Student: The target is the alkylhydroperoxidase AhpD family core domain-containing protein from the Terrabacteria group.

Target sequence: MSGPGTDLARPRVAVTSAAPELYQKLIDLHVTAERQAVEAGLAAGLVALVRVRASQLNGCAFCVDLHTSEAAGHGEDTRRLHALPVWRESGLFTARERAALALTEAITLLAETRVPDAVYATAAAEFSEPELAQLVWAVTVINAFNRLAVTSRIGPRPR

Starting minibinder: DDDDDDFEVYSEFFLALEGEFPKLIMIFMGKGLVKFYFENDKIYKLTSKDDKLKEISWDELEKIIDKLEEIAKKHGQTEEFKEIYKLLKKR

Backbone model:
Amino acid sequence: MSGPGTDLARPRVAVTSAAPELYQKLIDLHVTAERQAVEAGLAAGLVALVRVRASQLNGCAFCVDLHTSEAAGHGEDTRRLHALPVWRESGLFTARERAALALTEAITLLAETRVPDAVYATAAAEFSEPELAQLVWAVTVINAFNRLAVTSRIGPRPR
Amino acid sequence: DDDDDDFEVYSEFFLALEGEFPKLIMIFMGKGLVKFYFENDKIYKLTSKDDKLKEISWDELEKIIDKLEEIAKKHGQTEEFKEIYKLLKKR
């Protein structure tokens, strides 16, 4: 069940339903990326946190709702979730988390940032090479889901 | 009863399917989360407190779902489990 949307005068194509084989391959990529991230040593809670941040930047209501629930499911604190949009001004995040968030923002805003050397170097200092590779993949995959959901104007999950 | 003070839905689901076959199941129970990943004919479980994926059998998956449904029944939230049970029966 979804609430009323003020921006839904006409429905848009449901891109994932219209191209189910492509969507299935993206889900497979996500599943593999999740497994390899855990195997590389990335905490599932950290990955959920960066998914929320990317989804906030891209304005994806569906993804913010889903991944905020996911972060909470991994023990994420409500105060930290409220502070996430202004994480730079908050003392609630560790150096490792701040490095991941900065990298996530840079990758998400790629056309503007092109992932500056300083941002990459800070992440490379906090994450091993396998961890960093998996972090970049996780951010890339969530951005793909964000693009599909926002284009189709998919709202938050029913509750 | 202790559950009267909780205003959030006790269970929520996210299902990603290939046709009628699951790829990802997320079950949100209160502040907890259980994820099941389906890859190359294997099932991997991740809970909110584990840092590792654990390979499980279909029989173990069903037992876990049964236990989660029993918890959800205490809060009147069993409709979503019907879809999961349909998926389990098709394997």
């Amino acid at each position: 069940m979804s609430g009323p949307g003020t921006d839904l005068a006409r429905p848009r194509v449901a891109v994932t339903s219209a191209a189910p084989e492509l969507y299935q391959k993206l889900i497979d990529l996500h599943v593999t990326a999740e497994r390899q991230a855990v195997e590389a040593g990335l905490a599932a809670g950290l990955v959920a946190l960066v998914r929320v941040r990317a989804s906030q930047l891209n304005g994806c209501a569906f993804c913010v709702d889903l991944h905020t629930s996911e972060a909470a499911g991994h023990g994420e604190d409500t105060r930290r979730l409220h502070a996430l949009p202004v994480w730079r001004e908050s003392g609630l995040f560790t150096a490792r988390e701040r490095a991941a968030l900065a990298l996530t923002e840079a990758i998400t805003l790629l056309a503007e940032t092109r992932v500056p050397d300083a941002v990459y170097a800070t992440a490379a200092a906090e994450f091993s090479e396998p961890e960093l590779a998996q972090l970049v993949w996780a951010v890339t995959v969530i951005n793909a889901f964000n693009r599909l959901a926002v284009t189709s104007r998919i709202g938050p999950r029913p509750r | 009863d202790d559950d009267d003070d909780d205003f959030e839905v006790y269970s929520e689901f996210f299902l990603a399917l290939e046709g009628e076959f699951p790829k990802l199941i997320m079950i949100f129970m209160g502040k907890g989360l259980v994820k099941f990943y389906f890859e190359n004919d294997k099932i991997y479980k991740l809970t909110s407190k584990d840092d590792k994926l654990k390979e499980i059998s279909w029989d173990e998956l069903e037992k876990i779902i049964d236990k989660l449904e029993e918890i959800a029944k205490k809060h009147g939230q069993t409709e979503e489990f019907k879809e999961i049970y349909k998926l389990l029966k098709k394997r």

Tutor: Every structure and binding effect here is a model prediction, not an experimental finding.

Student: Would the F13P variant bind better or worse than the starting design?

Tutor: Neither; it is predicted to bind about the same. The binder's Phe13, on the first strand, only grazes target Arg157, and proline makes no lasting contact. Binder Glu12 trades its salt bridge with Arg157 for a backbone hydrogen bond. The starting design remains the parent, our best so far.

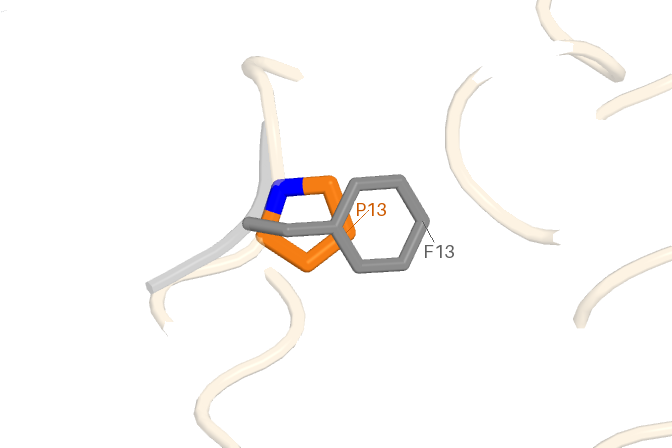
F13P, with no target residue near enough to draw; close-ups show old side chains in gray, new ones in orange and target residues in blue. The close-ups each come from a single predicted structure, whose polar contacts are dashed; the discussion ignores those that don't recur across predictions.

Student: Will the target be bound less tightly after F14M, E18D, G19F and E39D?

Tutor: Yes, far less tightly in the prediction. Binder Phe14 lies against target Phe62 and Leu66, whereas methionine meets Arg159 instead. Binder Asp18 leaves target Gln24, and Phe19, like the glycine before it, finds no steady partner. The shorter binder Asp39 keeps the salt bridge to target Arg35 but loses the hydrogen bond to Thr32. Lost hydrophobic packing and shorter reach may both contribute, but no substitution is isolated.

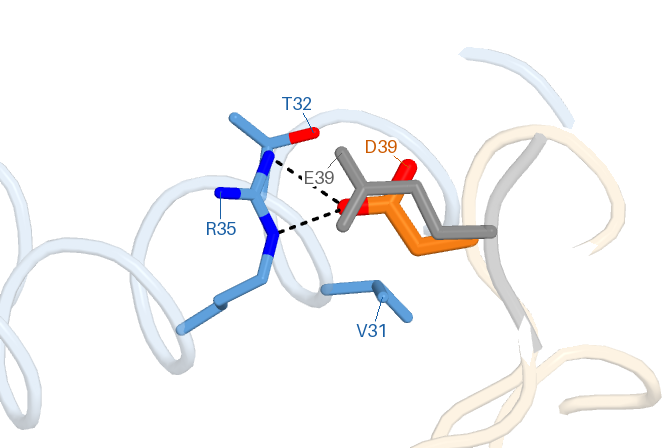
E39D with target Val31, Thr32 and Arg35.

Student: In the model, does L53V tighten or loosen the complex?

Tutor: Neither; modelled binding is essentially unchanged. Valine in this binder loop rests against target Arg35 and Val38, as leucine does, and binder Leu46 now reaches Val38 too. A smaller hydrophobic side chain seems sufficient, but the parent stays.

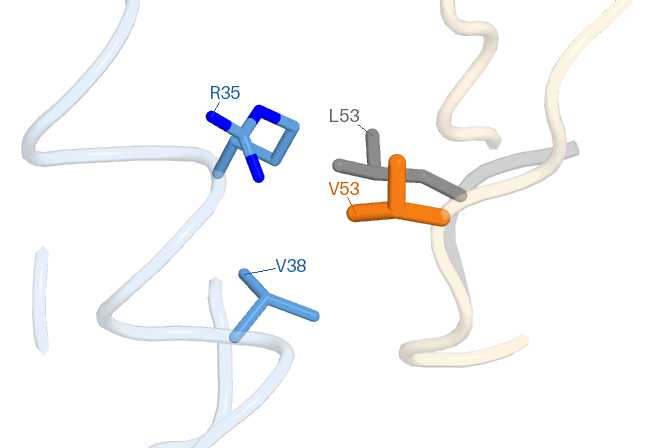
L53V with target Arg35 and Val38.

Student: Would Y10E be worth keeping for binding purposes?

Tutor: Not especially; predicted binding barely changes. Neither tyrosine nor glutamate at this position on the binder's first strand holds a contact with the target in this pose.

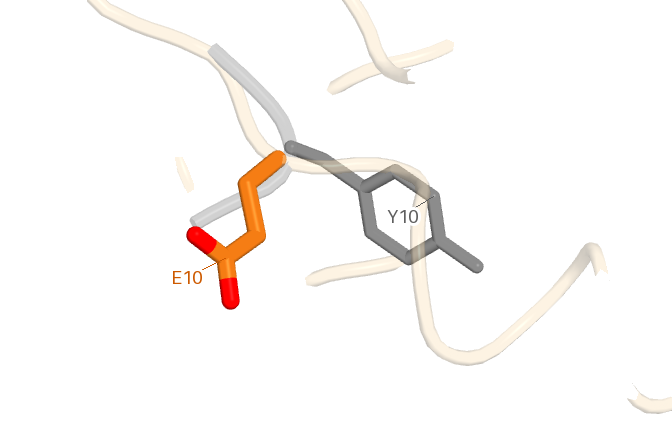
Y10E, with no target residue close enough to draw.

Student: Say whether L33F raises binding.

Tutor: It doesn't; it lowers predicted binding. Leu33, on the binder's third strand, sits against target Glu70, Gly73 and His74. Phenylalanine loses Glu70, and binder Lys35 stops packing against His74. The rigid ring may be too bulky to lie close to this helix.

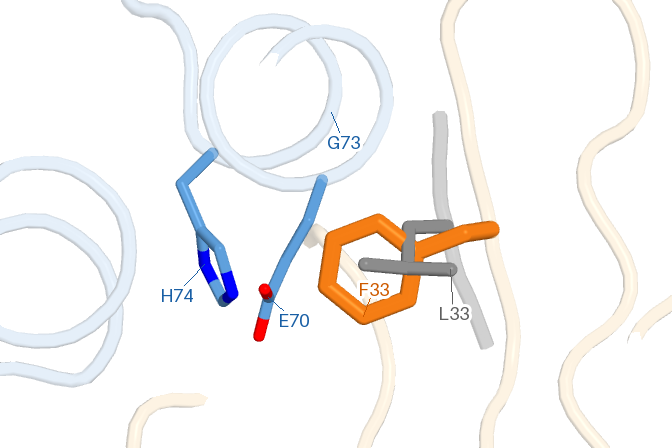
L33F with target Glu70, Gly73 and His74.

Student: Is the L33A variant expected to keep, gain or lose binding?

Tutor: It is likely to keep it. Alanine also gives up target Glu70, and binder Lys35 loses its packing and hydrogen bond with His74. However, the backbone of binder Ala33 now hydrogen bonds to that of target Gly73. Since both variants shed similar contacts, I infer that a small residue allows a compensating close approach that a ring does not. The parent keeps leucine.

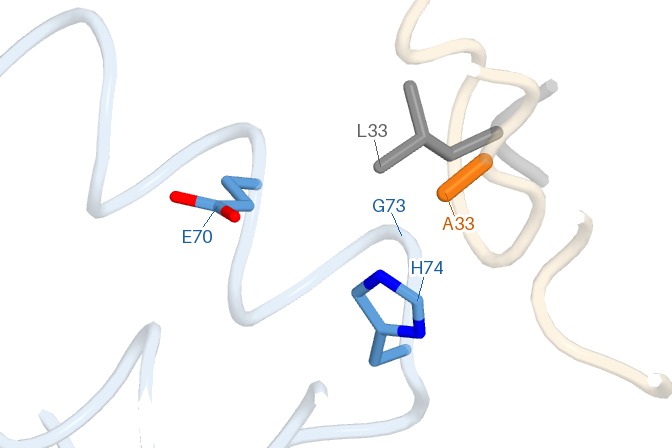
L33A with target Glu70, Gly73 and His74.

Student: Would E12K bind better or worse than the parent?

Tutor: Neither; the prediction is about the same. Binder Glu12 forms salt bridges with target Arg157 and Arg159. Lysine forfeits them and puts a positive charge near Arg159, but hydrogen bonds to target Ser69. Those salt bridges appear dispensable, perhaps because water competes for exposed charges.

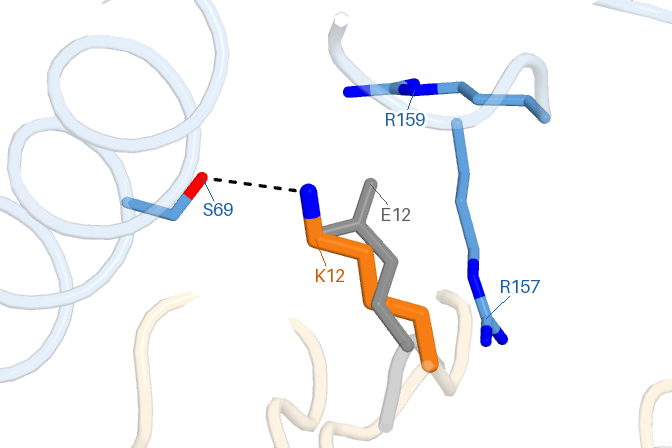
E12K with target Ser69, Arg157 and Arg159.

Student: Will the target be bound less tightly after A16V, E18D, F28A and S48Q?

Tutor: Yes, less tightly, according to the model. Binder positions 16 and 18 still touch target Ile27 and Gln24, respectively, and position 48 still only skims Gly73 and His74. On the binder's second strand, Phe28 covers target Leu66, Ser69 and Glu70, while alanine scarcely reaches Ser69. Removing that broad ring is a plausible cause, though it is not tested alone, and binder Lys35 also lets go of target His74.

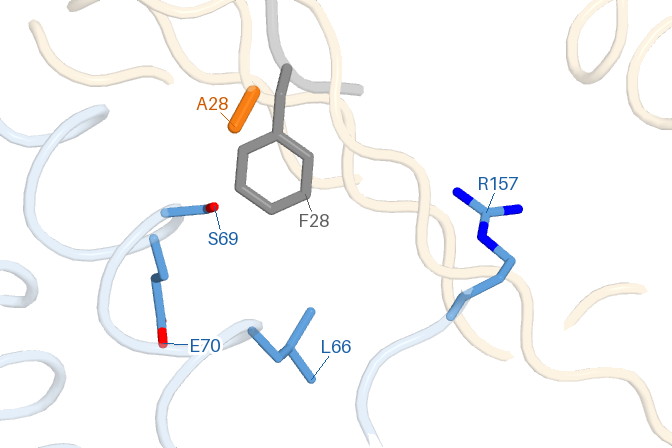
F28A with target Leu66, Ser69, Glu70 and Arg157.

Student: Does D51I tighten or loosen the modelled complex?

Tutor: It tightens the modelled complex, and this variant becomes the parent. Both aspartate and isoleucine in this binder loop only brush target Val38, so the contacts don't explain the gain. Conceivably an uncharged, hydrophobic residue suits the valine's surroundings or settles the loop.

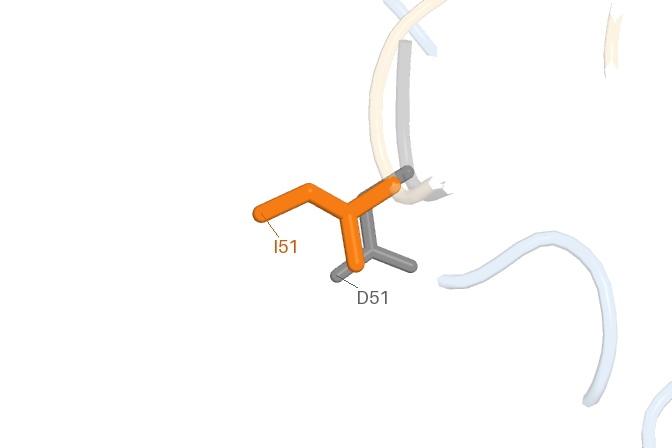
D51I, with no target residue within drawing distance.

Student: Would K31H, G32L, Y37M and T47K be worth keeping together?

Tutor: No, predicted binding declines sharply, and the model cannot place the binder reliably. In the parent, binder Tyr37 lies against target Val31 and Glu34 and hydrogen bonds to Glu34, using a hydroxyl that methionine lacks. Binder Lys31 and Thr47 are peripheral, and Gly32 makes no stable contact, though replacing a glycine can strain a backbone. The cause remains unresolved.

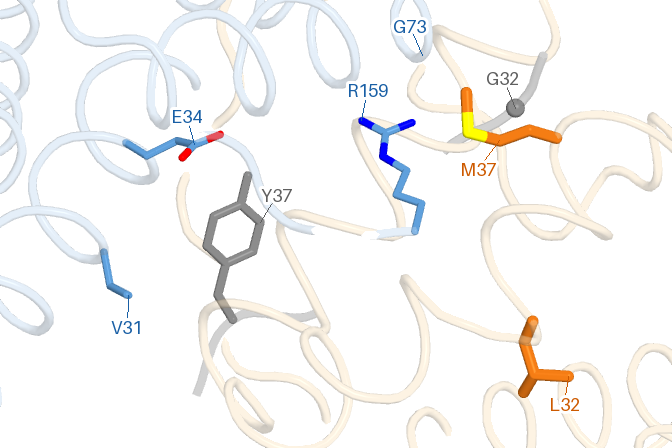
Y37M and G32L laid onto the parent's pose, with target Val31, Glu34, Gly73 and Arg159.

Student: Say whether E12S, A16E, L33M and E39N raise binding.

Tutor: They don't; predicted binding falls steeply, with no trustworthy pose to inspect. In the parent, binder Glu12 and Glu39 pair with target Arg157 and Arg35, respectively, and both charges are removed. Binder Ala16, against target Pro20 and Gln24, gains a charge, while Leu33, against Glu70, Gly73 and His74, becomes more flexible. Earlier single changes at 12 and 33 are tolerated, which may point to 16, 39 or the combination.

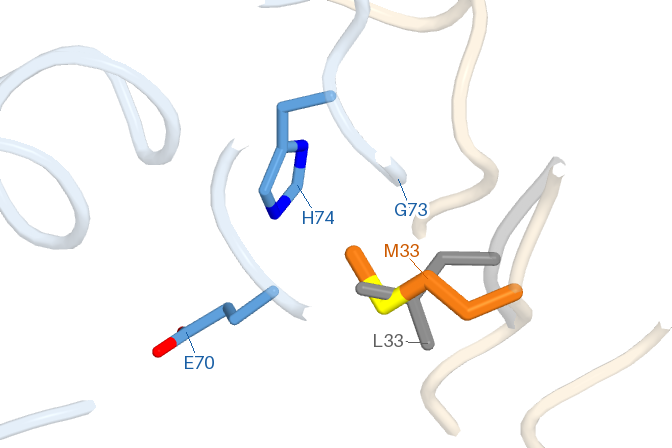
L33M with target Glu70, Gly73 and His74.

Student: Is a variant with M26H, K31R, K35H and L53W expected to keep, gain or lose binding?

Tutor: It is likely to lose a great deal, and its placement is uncertain. The parent's Lys35 bridges target Glu34 and Glu70 and hydrogen bonds to His74, despite target Arg51 nearby. Histidine is shorter and mostly neutral, so probably cannot do the same. Binder Met26, against target Glu70, turns polar, and tryptophan at 53 could crowd target Arg35 and Val38. Binder position 31 stays positive. None can be singled out.

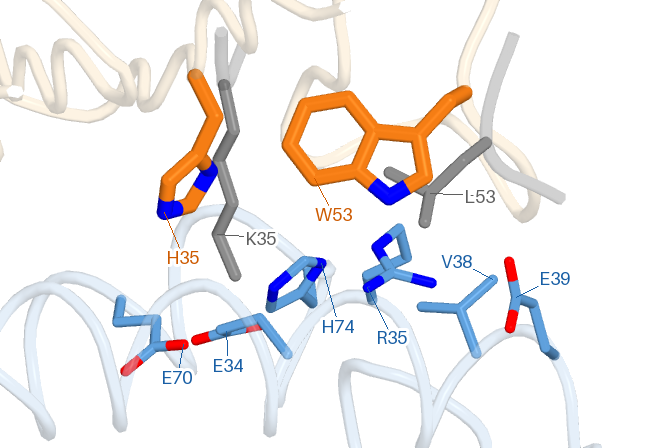
K35H and L53W with target Glu34, Arg35, Val38, Glu39, Glu70 and His74.

Student: Would Y10E bind better or worse than the parent, now that it carries Ile51?

Tutor: Worse, the model predicts. In this parent, binder Tyr10 hydrogen bonds to target Ser69 and Arg159 and leans on Arg159, while glutamate holds on to neither. The substitution that is neutral in the starting design now seems to have something to remove, so its effect depends on the background.

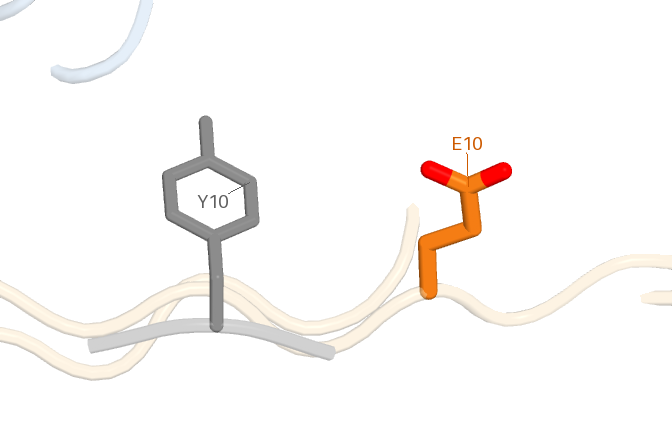
Y10E with the old binder laid onto the new pose and no target residue near enough to draw.

Student: Will the target be bound less tightly after S11E, L15I, M26L and L33F?

Tutor: Yes, much less tightly in the model, which finds no dependable pose. The parent's Ser11 is marginally in touch with target Arg157, and its Leu15 with Tyr23 and Ile27. Binder Met26 and Leu33 both lie against target Glu70, so changing both may disturb that patch. L33F alone is unfavorable in the starting design, but need not explain this whole drop.

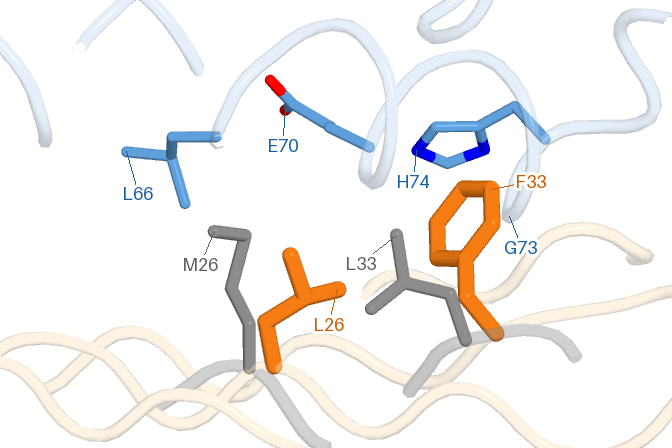
L33F and M26L laid onto the parent's pose, with target Leu66, Glu70, Gly73 and His74.

Student: Do D6R, Y10F, L15G and L53V tighten or loosen the modelled complex?

Tutor: They tighten it in the model, and all four enter the parent. Binder Gly15 makes a backbone hydrogen bond to target Gln24, while binder Phe14 gains target Ile27 and binder Leu17 gains Glu21 and Gln24. Glycine may let this loop settle onto the helix, though it is not tested alone. Binder Val53 keeps target Arg35 and Val38, and position 6 stays out of contact. Binder Phe10 loses the tyrosine's hydrogen bonds, so those are apparently not essential here.

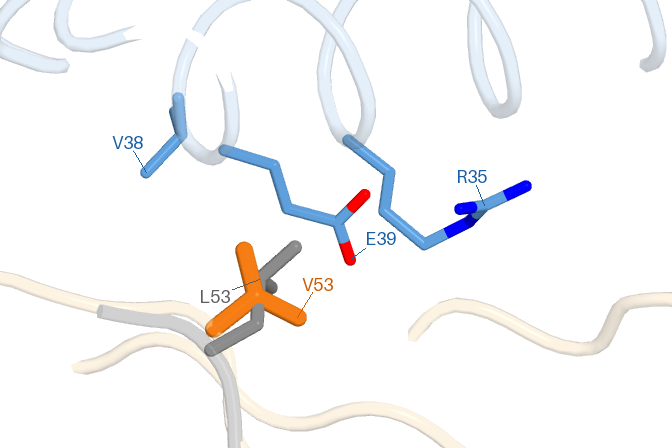
L53V with target Arg35, Val38 and Glu39.

Student: Would A16T, F28M, G32F and Y37W be worth keeping?

Tutor: No, predicted binding declines. Binder Met28 retains target Ser69 but loses the phenylalanine's contact with Glu70. Binder Trp37 still covers target Val31 and Glu34 but lacks the tyrosine's hydrogen bond to Glu34. Binder Thr16 only grazes target Gln24, as alanine does, and Phe32 loses the glycine's faint touch on target Gly73. Either aromatic replacement could contribute.

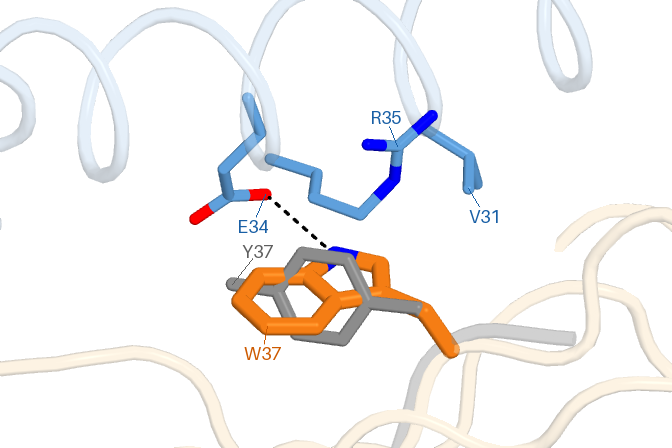
Y37W with target Val31, Glu34 and Arg35.

Student: Which design is best overall?

Tutor: The one carrying D6R, Y10F, L15G, D51I and L53V. It is predicted to bind far better than the start, with a confidently modelled interface.

Final sequence: DDDDDRFEVFSEFFGALEGEFPKLIMIFMGKGLVKFYFENDKIYKLTSKDIKVKEISWDELEKIIDKLEEIAKKHGQTEEFKEIYKLLKKR

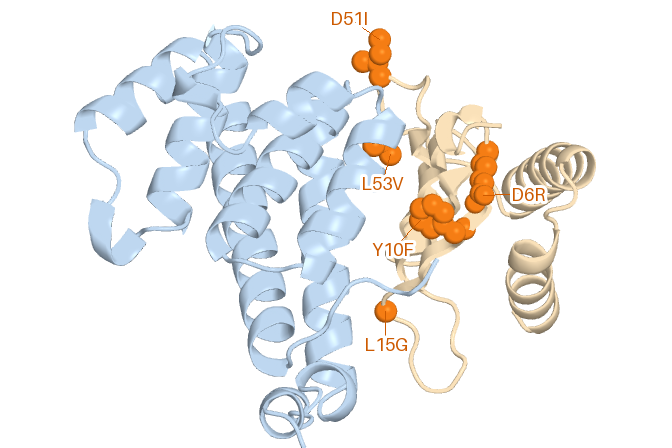
The final complex, with the target pale blue, the binder pale orange and side chains that differ from the start as orange spheres.

Student: What does this target want from a binder?

Tutor: The predictions favor binder strands laid across the target's helices. Hydrophobic side chains provide the cover: binder Phe14 on target Ile27 and Leu66, Met26 on Leu66 and Glu70, and Phe28 on Ser69 and Glu70. Long charged residues supply the pairings: binder Lys23 with target Asp28, Lys35 with Glu34 and Glu70, and Glu39 with Arg35. Binder Tyr37 offers a ring to target Val31 and a hydroxyl to Glu34. Much of this rests on contacts and grouped substitutions, so individual contributions are uncertain.

The model also favors isoleucine at binder position 51, leucine or alanine at 33, leucine or valine at 53 and, tentatively, glycine at 15. Position 12 tolerates charge reversal in the starting design. The predictions argue against a ring at 33 or glutamate at 10 once Ile51 is present and, less certainly, against replacing the aromatics at 14, 28 and 37 or shortening the charged residues at 35 and 39.